# A nanobody against 4a-hydroxytetrahydrobiopterin dehydratase

Our target was 4a-hydroxytetrahydrobiopterin dehydratase from an Anaerolineaceae bacterium: MKDEMNGITEEKIDSNEILTISELEKRLEELPDWKIVHEDSMNKLMREYSFDNFSQVLDFTKLIKKFAAQEDHQPVLKSTWGRVNVYWWTHTLHGIQERDFCMAVESDKIYLKFRNEASIEG

We started from this nanobody: QVQLQESGGGLVQAGGSLRLSCAASGSISSFYSMGWYRQAPGKQRELVAVIDDVGAAYADSVKGRFTISRDNAKNTVYLQMDSLRPEDTAVYYCNAGDSRRRYPLYWGQGTQVTVSS

The two are predicted to dock like this:
Amino acid sequence: MKDEMNGITEEKIDSNEILTISELEKRLEELPDWKIVHEDSMNKLMREYSFDNFSQVLDFTKLIKKFAAQEDHQPVLKSTWGRVNVYWWTHTLHGIQERDFCMAVESDKIYLKFRNEASIEG
Amino acid sequence: QVQLQESGGGLVQAGGSLRLSCAASGSISSFYSMGWYRQAPGKQRELVAVIDDVGAAYADSVKGRFTISRDNAKNTVYLQMDSLRPEDTAVYYCNAGDSRRRYPLYWGQGTQVTVSS
Repeated sequence: MKDEMNGITEEKIDSNEILTISELEKRLEELPDWKIVHEDSMNKLMREYSFDNFSQVLDFTKLIKKFAAQEDHQPVLKSTWGRVNVYWWTHTLHGIQERDFCMAVESDKIYLKFRNEASIEG
Repeated sequence: QVQLQESGGGLVQAGGSLRLSCAASGSISSFYSMGWYRQAPGKQRELVAVIDDVGAAYADSVKGRFTISRDNAKNTVYLQMDSLRPEDTAVYYCNAGDSRRRYPLYWGQGTQVTVSS
């Protein structure tokens, strides 16, 4: 049962398909700090990350940019004092696919490592 | 298709230790990182530990008590949990993301850890 099995079938992975509403809801249960925002007539994954100062915002932004370049998949990053809003979606599909959730999970892991290193250096 | 299988959960007294394992059915060398999450009843899932090629990091709630490690030859990631507390009671999930972008985010089915006071 390709569409009903645990997770995404190989066909969906290779097809570059937008996730269905049901698939999005299941995946968001795994990533409660992320939400769907609707902008520019399309759905995007978004999370806000918090920091103690603007220097940390800049350094974290550099890490996300480096990751995005390595994966050839670009986010939108909105930085303000003490915060970075990270958006993932697939521009050519005008929506969210499995790859965008992978990018979101890795963003969370980058943030955890960043916070660990920032605390140690303090 | 890679599958992740957690093991090593169980019932343990507060102050005790457990070692969780997450075995992958294929090579883990292509993953960005692997992580351990946990979800207590009625709570949201939280990331507790991550390991990649550079090193490991931990949530504040487990730092100093939990140690994540990996064995690429065995395609396995471990979570050593020491000085366990009742609030560590949760289902623990292993997670991996594929660096090649062709494969989905992988989750294990979870292993229950129960810490009695």

Numbering runs sequentially along each chain, without an antibody scheme. The site was largely helical: on the target, a nonpolar patch at Phe101, Cys102 and Val105 lay among charged residues such as Glu71, Glu106, Lys109 and Lys113. Every structure and outcome you will meet is a model's prediction, untested by experiment. Each step mutated the best design so far, which I'll call the working design.

## CDR2 and CDR3

In the p.Ala57Ile/p.Arg101Ser variant, the predicted bond with the target was far weaker than in the starting design. Ala57 had rested against the target's Leu112, Lys113 and Asn116, while the binder's Arg101 had no consistent partner. The variant could not be placed reliably. Perhaps isoleucine crowded the helix, but we could not separate the mutations, and kept neither.

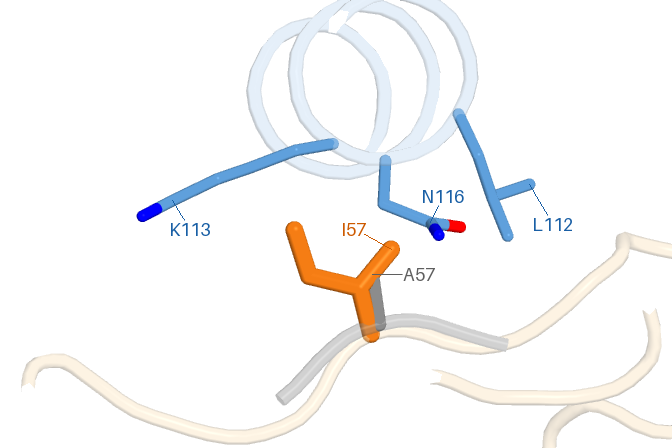
A close-up of p.Ala57Ile near the target's Leu112, Lys113 and Asn116, with the old side chain gray, the new one orange and target residues blue. Throughout, dashed lines are the polar contacts of just the one model drawn; only those that persist from model to model count as bonds in the text.

Next, p.Gly97Ile was predicted to be a stronger binder. Glycine in CDR3 had only grazed the target's Lys109, whereas isoleucine lay against its Cys102 and Val105, plausibly covering nonpolar surface that glycine left open. The binder's Leu47 also reached the target's Asp108, while Pro104 left the target's Ile13. This became the working design.

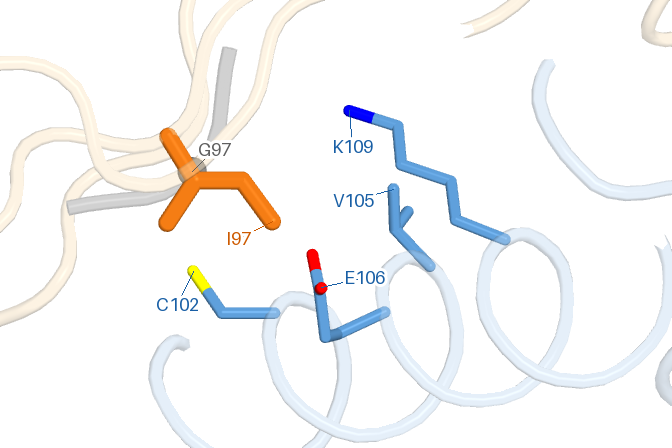
Here is p.Gly97Ile with the target's Cys102, Val105, Glu106 and Lys109.

Predicted binding with p.Ile97Arg/p.Tyr103Lys worsened. The pose moved, and the new arginine and lysine formed salt bridges with the target's Glu71 and Glu10, respectively. But position 97 gave up the nonpolar patch, and the binder's Leu105 lost its backbone hydrogen bond to the target's Glu98. Charge pairing apparently did not repay those losses, so Ile97 and Tyr103 stayed.

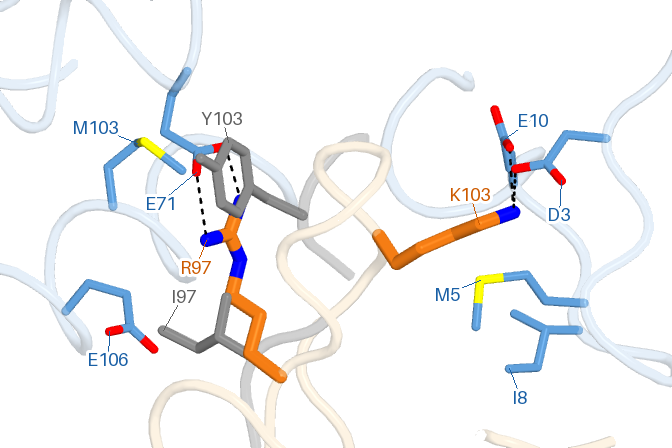
With the old binder laid onto the new pose, p.Ile97Arg/p.Tyr103Lys appears near the target's Glu10, Glu71 and Glu106.

## CDR1 and its neighbouring loops

With p.Ser33Thr, the modelled bond was weaker than in the working design. The binder's serine had hydrogen-bonded to the target's Glu106 and Lys109. Threonine kept the Glu106 bond and pressed against Lys109, now bonding to it through backbone. The added methyl group may have disturbed a snug polar arrangement. We kept serine.

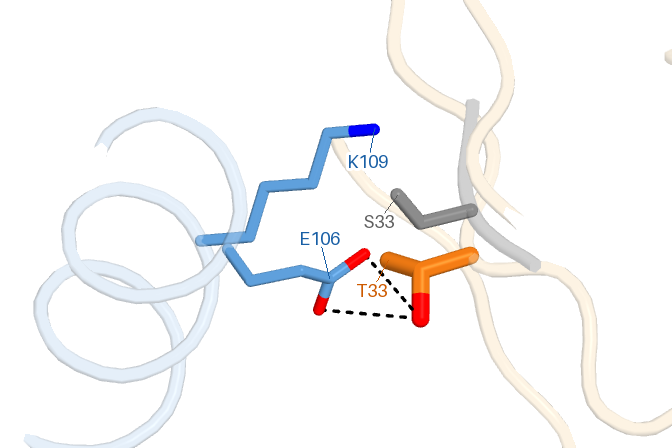
This is p.Ser33Thr beside the target's Glu106 and Lys109.

The p.Tyr103Phe/p.Pro104Met variant was predicted to be about as effective a binder. Both original residues had made only glancing contact. Phenylalanine settled against the target's Phe67, Glu71, Cys102 and Met103, and methionine against its Glu98, but the binder's Leu105 lost its backbone bond to Glu98. More contact brought no clear gain, and the working design stood.

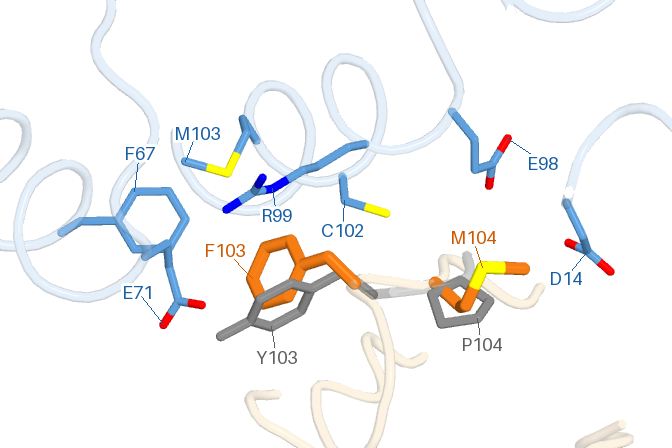
Here p.Tyr103Phe/p.Pro104Met is shown with the target's Phe67, Glu71, Glu98, Cys102 and Met103.

Computed binding with p.Ser33Gln/p.Arg101Tyr worsened. Tyrosine found the target's Asp14 and Arg99, where arginine had held nothing steadily. Glutamine, however, merely leaned on the target's Lys109, without serine's hydrogen bonds. The pose shifted, and the binder's Leu47 and Asn95 lost Lys109 too, although Asp52 gained a salt bridge to it. I suspect the longer side chain at 33, but cannot isolate it. Neither mutation was kept.

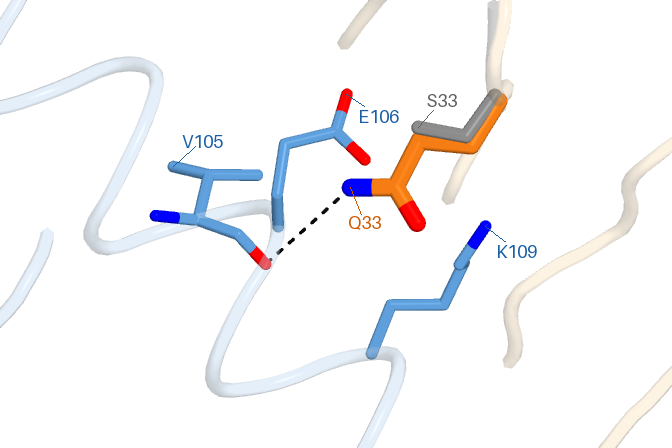
This view shows p.Ser33Gln with the target's Val105, Glu106 and Lys109.

In the p.Tyr32Arg/p.Ala57Gly variant, the predicted bond was stronger. In the working design, Tyr32 had rested on the target's Glu106. Arginine, long and positively charged, formed salt bridges with the target's Glu71 and Glu106, hydrogen-bonded to its Gln70 and lay along its Phe67. Glycine largely relinquished alanine's contacts. The binder's Leu105 gained the target's Phe101 but lost its bond to Glu98. Charge complementarity is an attractive explanation, though neither mutation was tried alone. Both entered the working design.

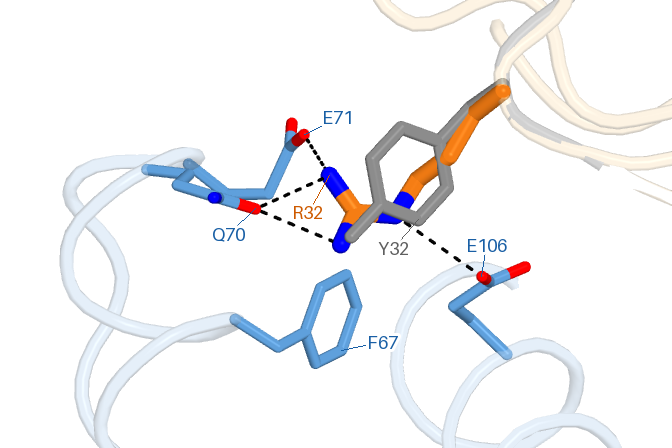
With the old binder laid onto the new pose, p.Tyr32Arg appears among the target's Phe67, Gln70, Glu71 and Glu106.

## CDR3 along the target's helix

As a variant of this working design, p.Pro104Lys/p.Leu105His was predicted to be a far weaker binder. Lysine traded proline's contact with the target's Cys102 for a salt bridge to its Asp14. Histidine stayed on leucine's nonpolar patch and added hydrogen bonds to the target's Arg27 and Glu98. Meanwhile, the binder's Ile97 lost Cys102, and its Ser99 lost a hydrogen bond to the target's Glu71. We kept neither mutation.

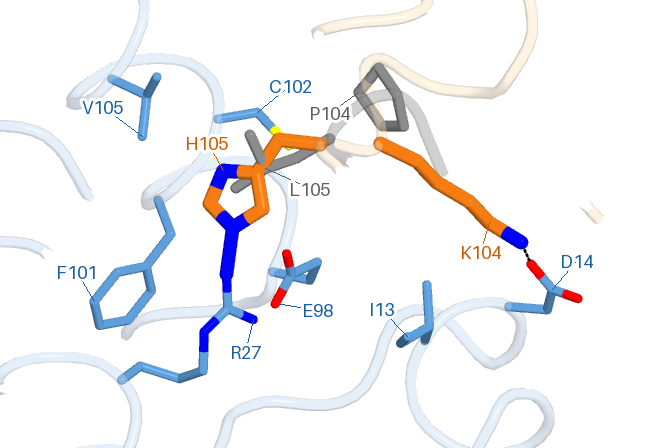
Here is p.Pro104Lys/p.Leu105His with the target's Asp14, Arg27, Glu98, Phe101, Cys102 and Val105.

Predicted binding with p.Leu105His alone also worsened sharply, so that mutation was enough to do the damage. Histidine made the same hydrogen bonds but left the target's Val105, and the binder's Ile97 and Ser99 suffered the same losses. A polar ring probably suited this patch poorly and unsettled the loop. Leucine stayed.

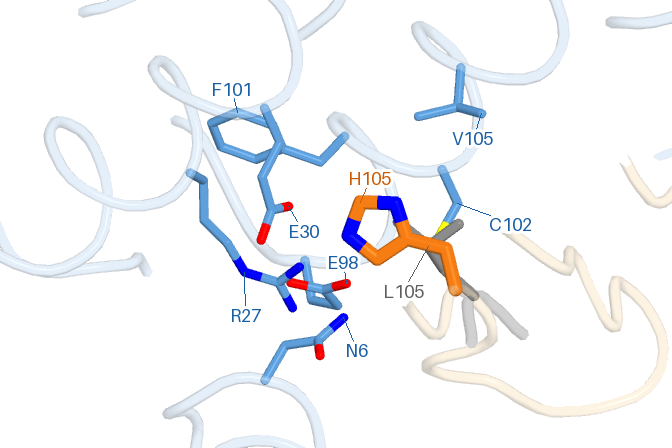
This is p.Leu105His near the target's Arg27, Glu98, Phe101, Cys102 and Val105.

In the p.Val54Gly/p.Pro104Lys variant, the modelled bond was about as strong as in the working design. The binder's position 54 remained peripheral. Lysine paired with the target's Asp14 but approached its like-charged Arg27. The binder's Tyr103 gained hydrogen bonds, while Leu105 lost the target's Phe101 and Cys102. Gains and losses seemed to cancel, and nothing was carried forward.

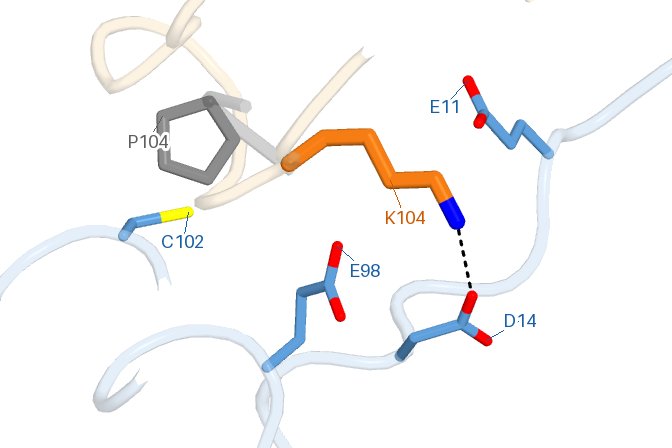
Here p.Pro104Lys is drawn with the target's Glu11, Asp14, Glu98 and Cys102.

The p.Tyr103Leu/p.Leu105His variant was predicted to be a weaker binder. Tyrosine had by now been lying against the target's Asn6, Ile8 and Ser15, bonding to its Ile13 backbone. Leucine at 103 instead met the target's Phe67, Glu71 and Cys102. Histidine bonded to the target's Arg27, but contact with its Val105 went, as did the bond from the binder's Ser99. The setback was smaller than with histidine alone, yet the working design remained ahead.

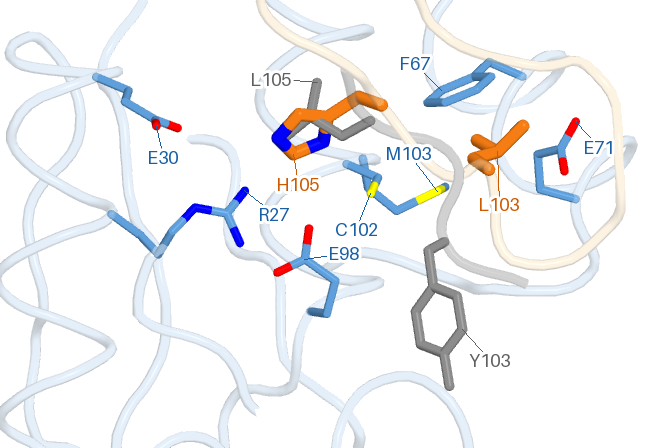
With the old binder laid onto the new pose, p.Tyr103Leu/p.Leu105His appears near the target's Arg27, Phe67, Glu71 and Cys102.

Computed binding with p.Ala56Thr/p.Pro104Lys held about level. Threonine, like alanine, only brushed the target's Lys113 and Asn116. This time lysine made no salt bridge, and the binder's Leu105 again lost the target's Phe101 and Cys102. The contacts don't explain why that cost so little. We kept neither mutation.

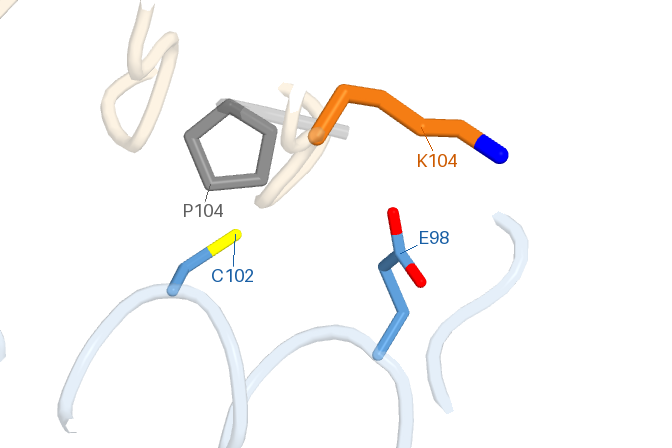
This view shows p.Pro104Lys beside the target's Glu98 and Cys102.

## The CDR loops around the charged residues

In the p.Asp52Tyr/p.Gly55Pro variant, the predicted bond was far weaker. The binder's Asp52 had formed a salt bridge with the target's Lys113, despite lying near its like-charged Glu106. Tyrosine hydrogen-bonded to Glu106 and touched Lys113 but could not pair charges. Proline pressed on Lys113, while the binder's Val50 lost it. The missing salt bridge, a stiffened turn, or both could be responsible. Both mutations were dropped.

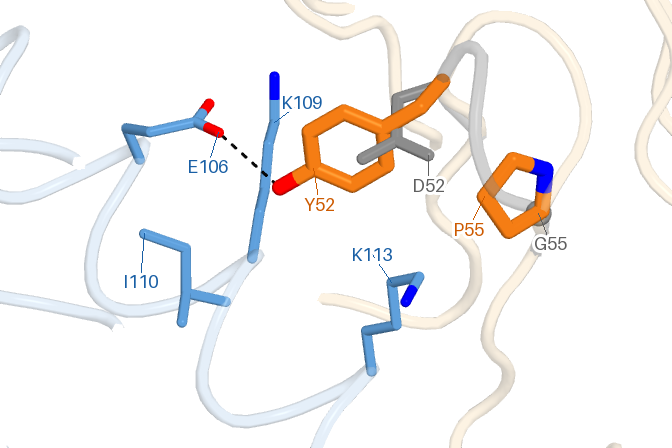
Here is p.Asp52Tyr/p.Gly55Pro with the target's Glu106, Lys109, Ile110 and Lys113.

We then saw p.Arg32Met/p.Tyr106Ser come out as a weaker predicted binder. Methionine lay against the target's Phe67, Glu71 and Glu106 without arginine's salt bridges or hydrogen bond. The binder's Tyr106 had scarcely reached the target, and serine found no lasting partner. That suggested, without proving it, that charge mattered at position 32. The working design stood.

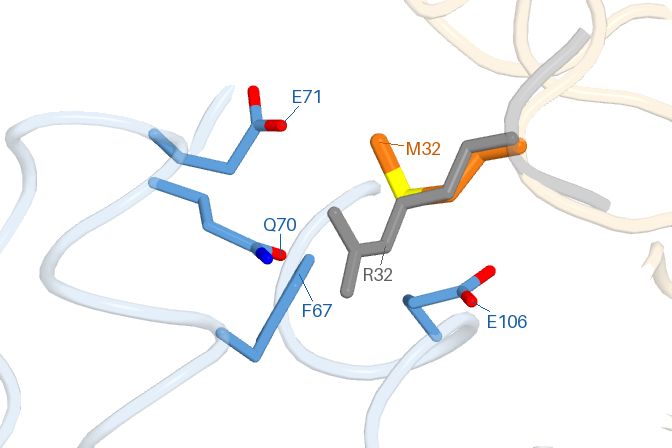
This is p.Arg32Met among the target's Phe67, Gln70, Glu71 and Glu106.

Modelled binding with p.Ser33Ala/p.Gly55Arg worsened greatly. Lacking a hydroxyl, alanine lost the bond to the target's Glu106, though it kept contact and a backbone bond with its Lys109. Arginine, like glycine, only skimmed the surface. The pose shifted, and the binder's Ser99 lost the target's Glu71. Either mutation could have contributed, and neither was kept.

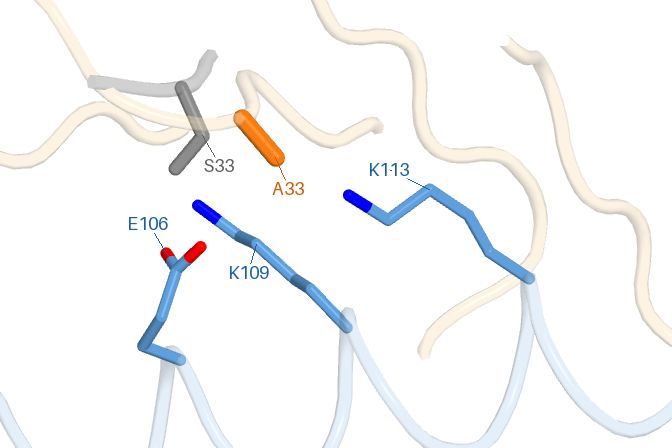
Here p.Ser33Ala is shown with the target's Glu106, Lys109 and Lys113.

With p.Tyr103Leu/p.Leu105Phe, the predicted bond was about as strong as in the working design. In a shifted pose, the new leucine left tyrosine's partners for the target's Phe67 and Glu71. Phenylalanine covered the target's Phe101, Cys102 and Val105 and reached its Arg27. It fared better than histidine had alongside the same Leu103, suggesting that polarity, more than ring shape, was the trouble. The working design stayed.

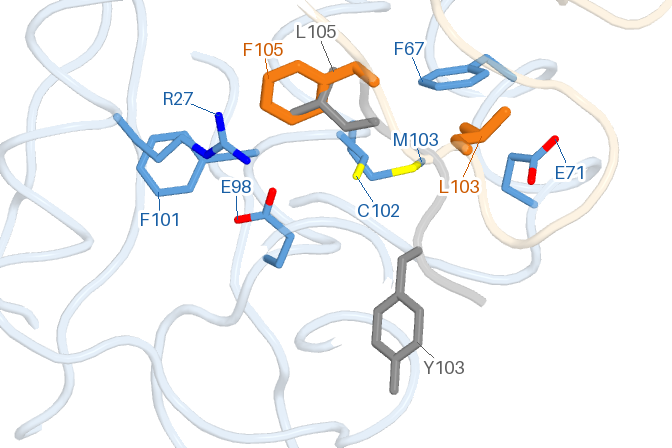
This view shows p.Tyr103Leu/p.Leu105Phe with the target's Arg27, Phe67, Glu71, Phe101 and Cys102.

## The whole interface

The best design carried p.Tyr32Arg/p.Ala57Gly/p.Gly97Ile and was predicted to bind far better than the start, with a confidently modelled interface: QVQLQESGGGLVQAGGSLRLSCAASGSISSFRSMGWYRQAPGKQRELVAVIDDVGAGYADSVKGRFTISRDNAKNTVYLQMDSLRPEDTAVYYCNAIDSRRRYPLYWGQGTQVTVSS

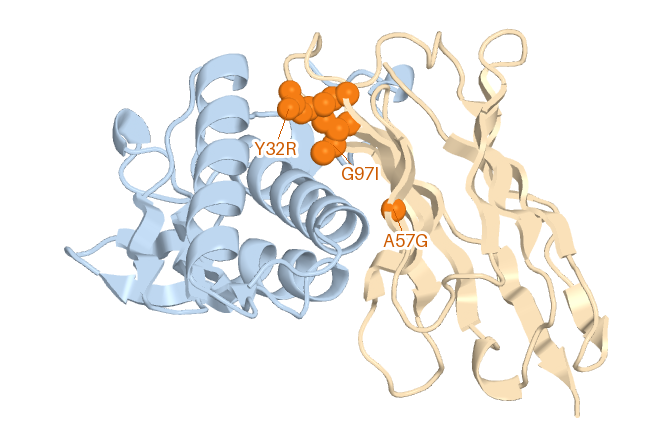
The whole final complex shows the target in pale blue, the binder in pale orange and side chains that differ from the start as orange spheres.

So what did the predictions favor? They favored nonpolar side chains over the target's Phe101, Cys102 and Val105: isoleucine at binder position 97, and leucine, or perhaps phenylalanine, at 105. Around that patch they favored matched polar partners, with Arg32 facing the target's Glu71 and Glu106, a small Ser33 bridging its Glu106 and Lys109, and Asp52 pairing with its Lys113. The evidence for Arg32 and Asp52 came only from paired mutations.

The binder's Leu47, Val50, Tyr58, Asn95 and Trp107 also made contacts but were never varied, while positions 54, 56, 103 and 104 accepted some changes without predicted gain. The predictions argued against histidine at 105, against replacing Ser33 and, less certainly, against bulk at 55 or 57 and charge at 97. On this target, new polar bonds were not enough in variants that also gave up nonpolar packing.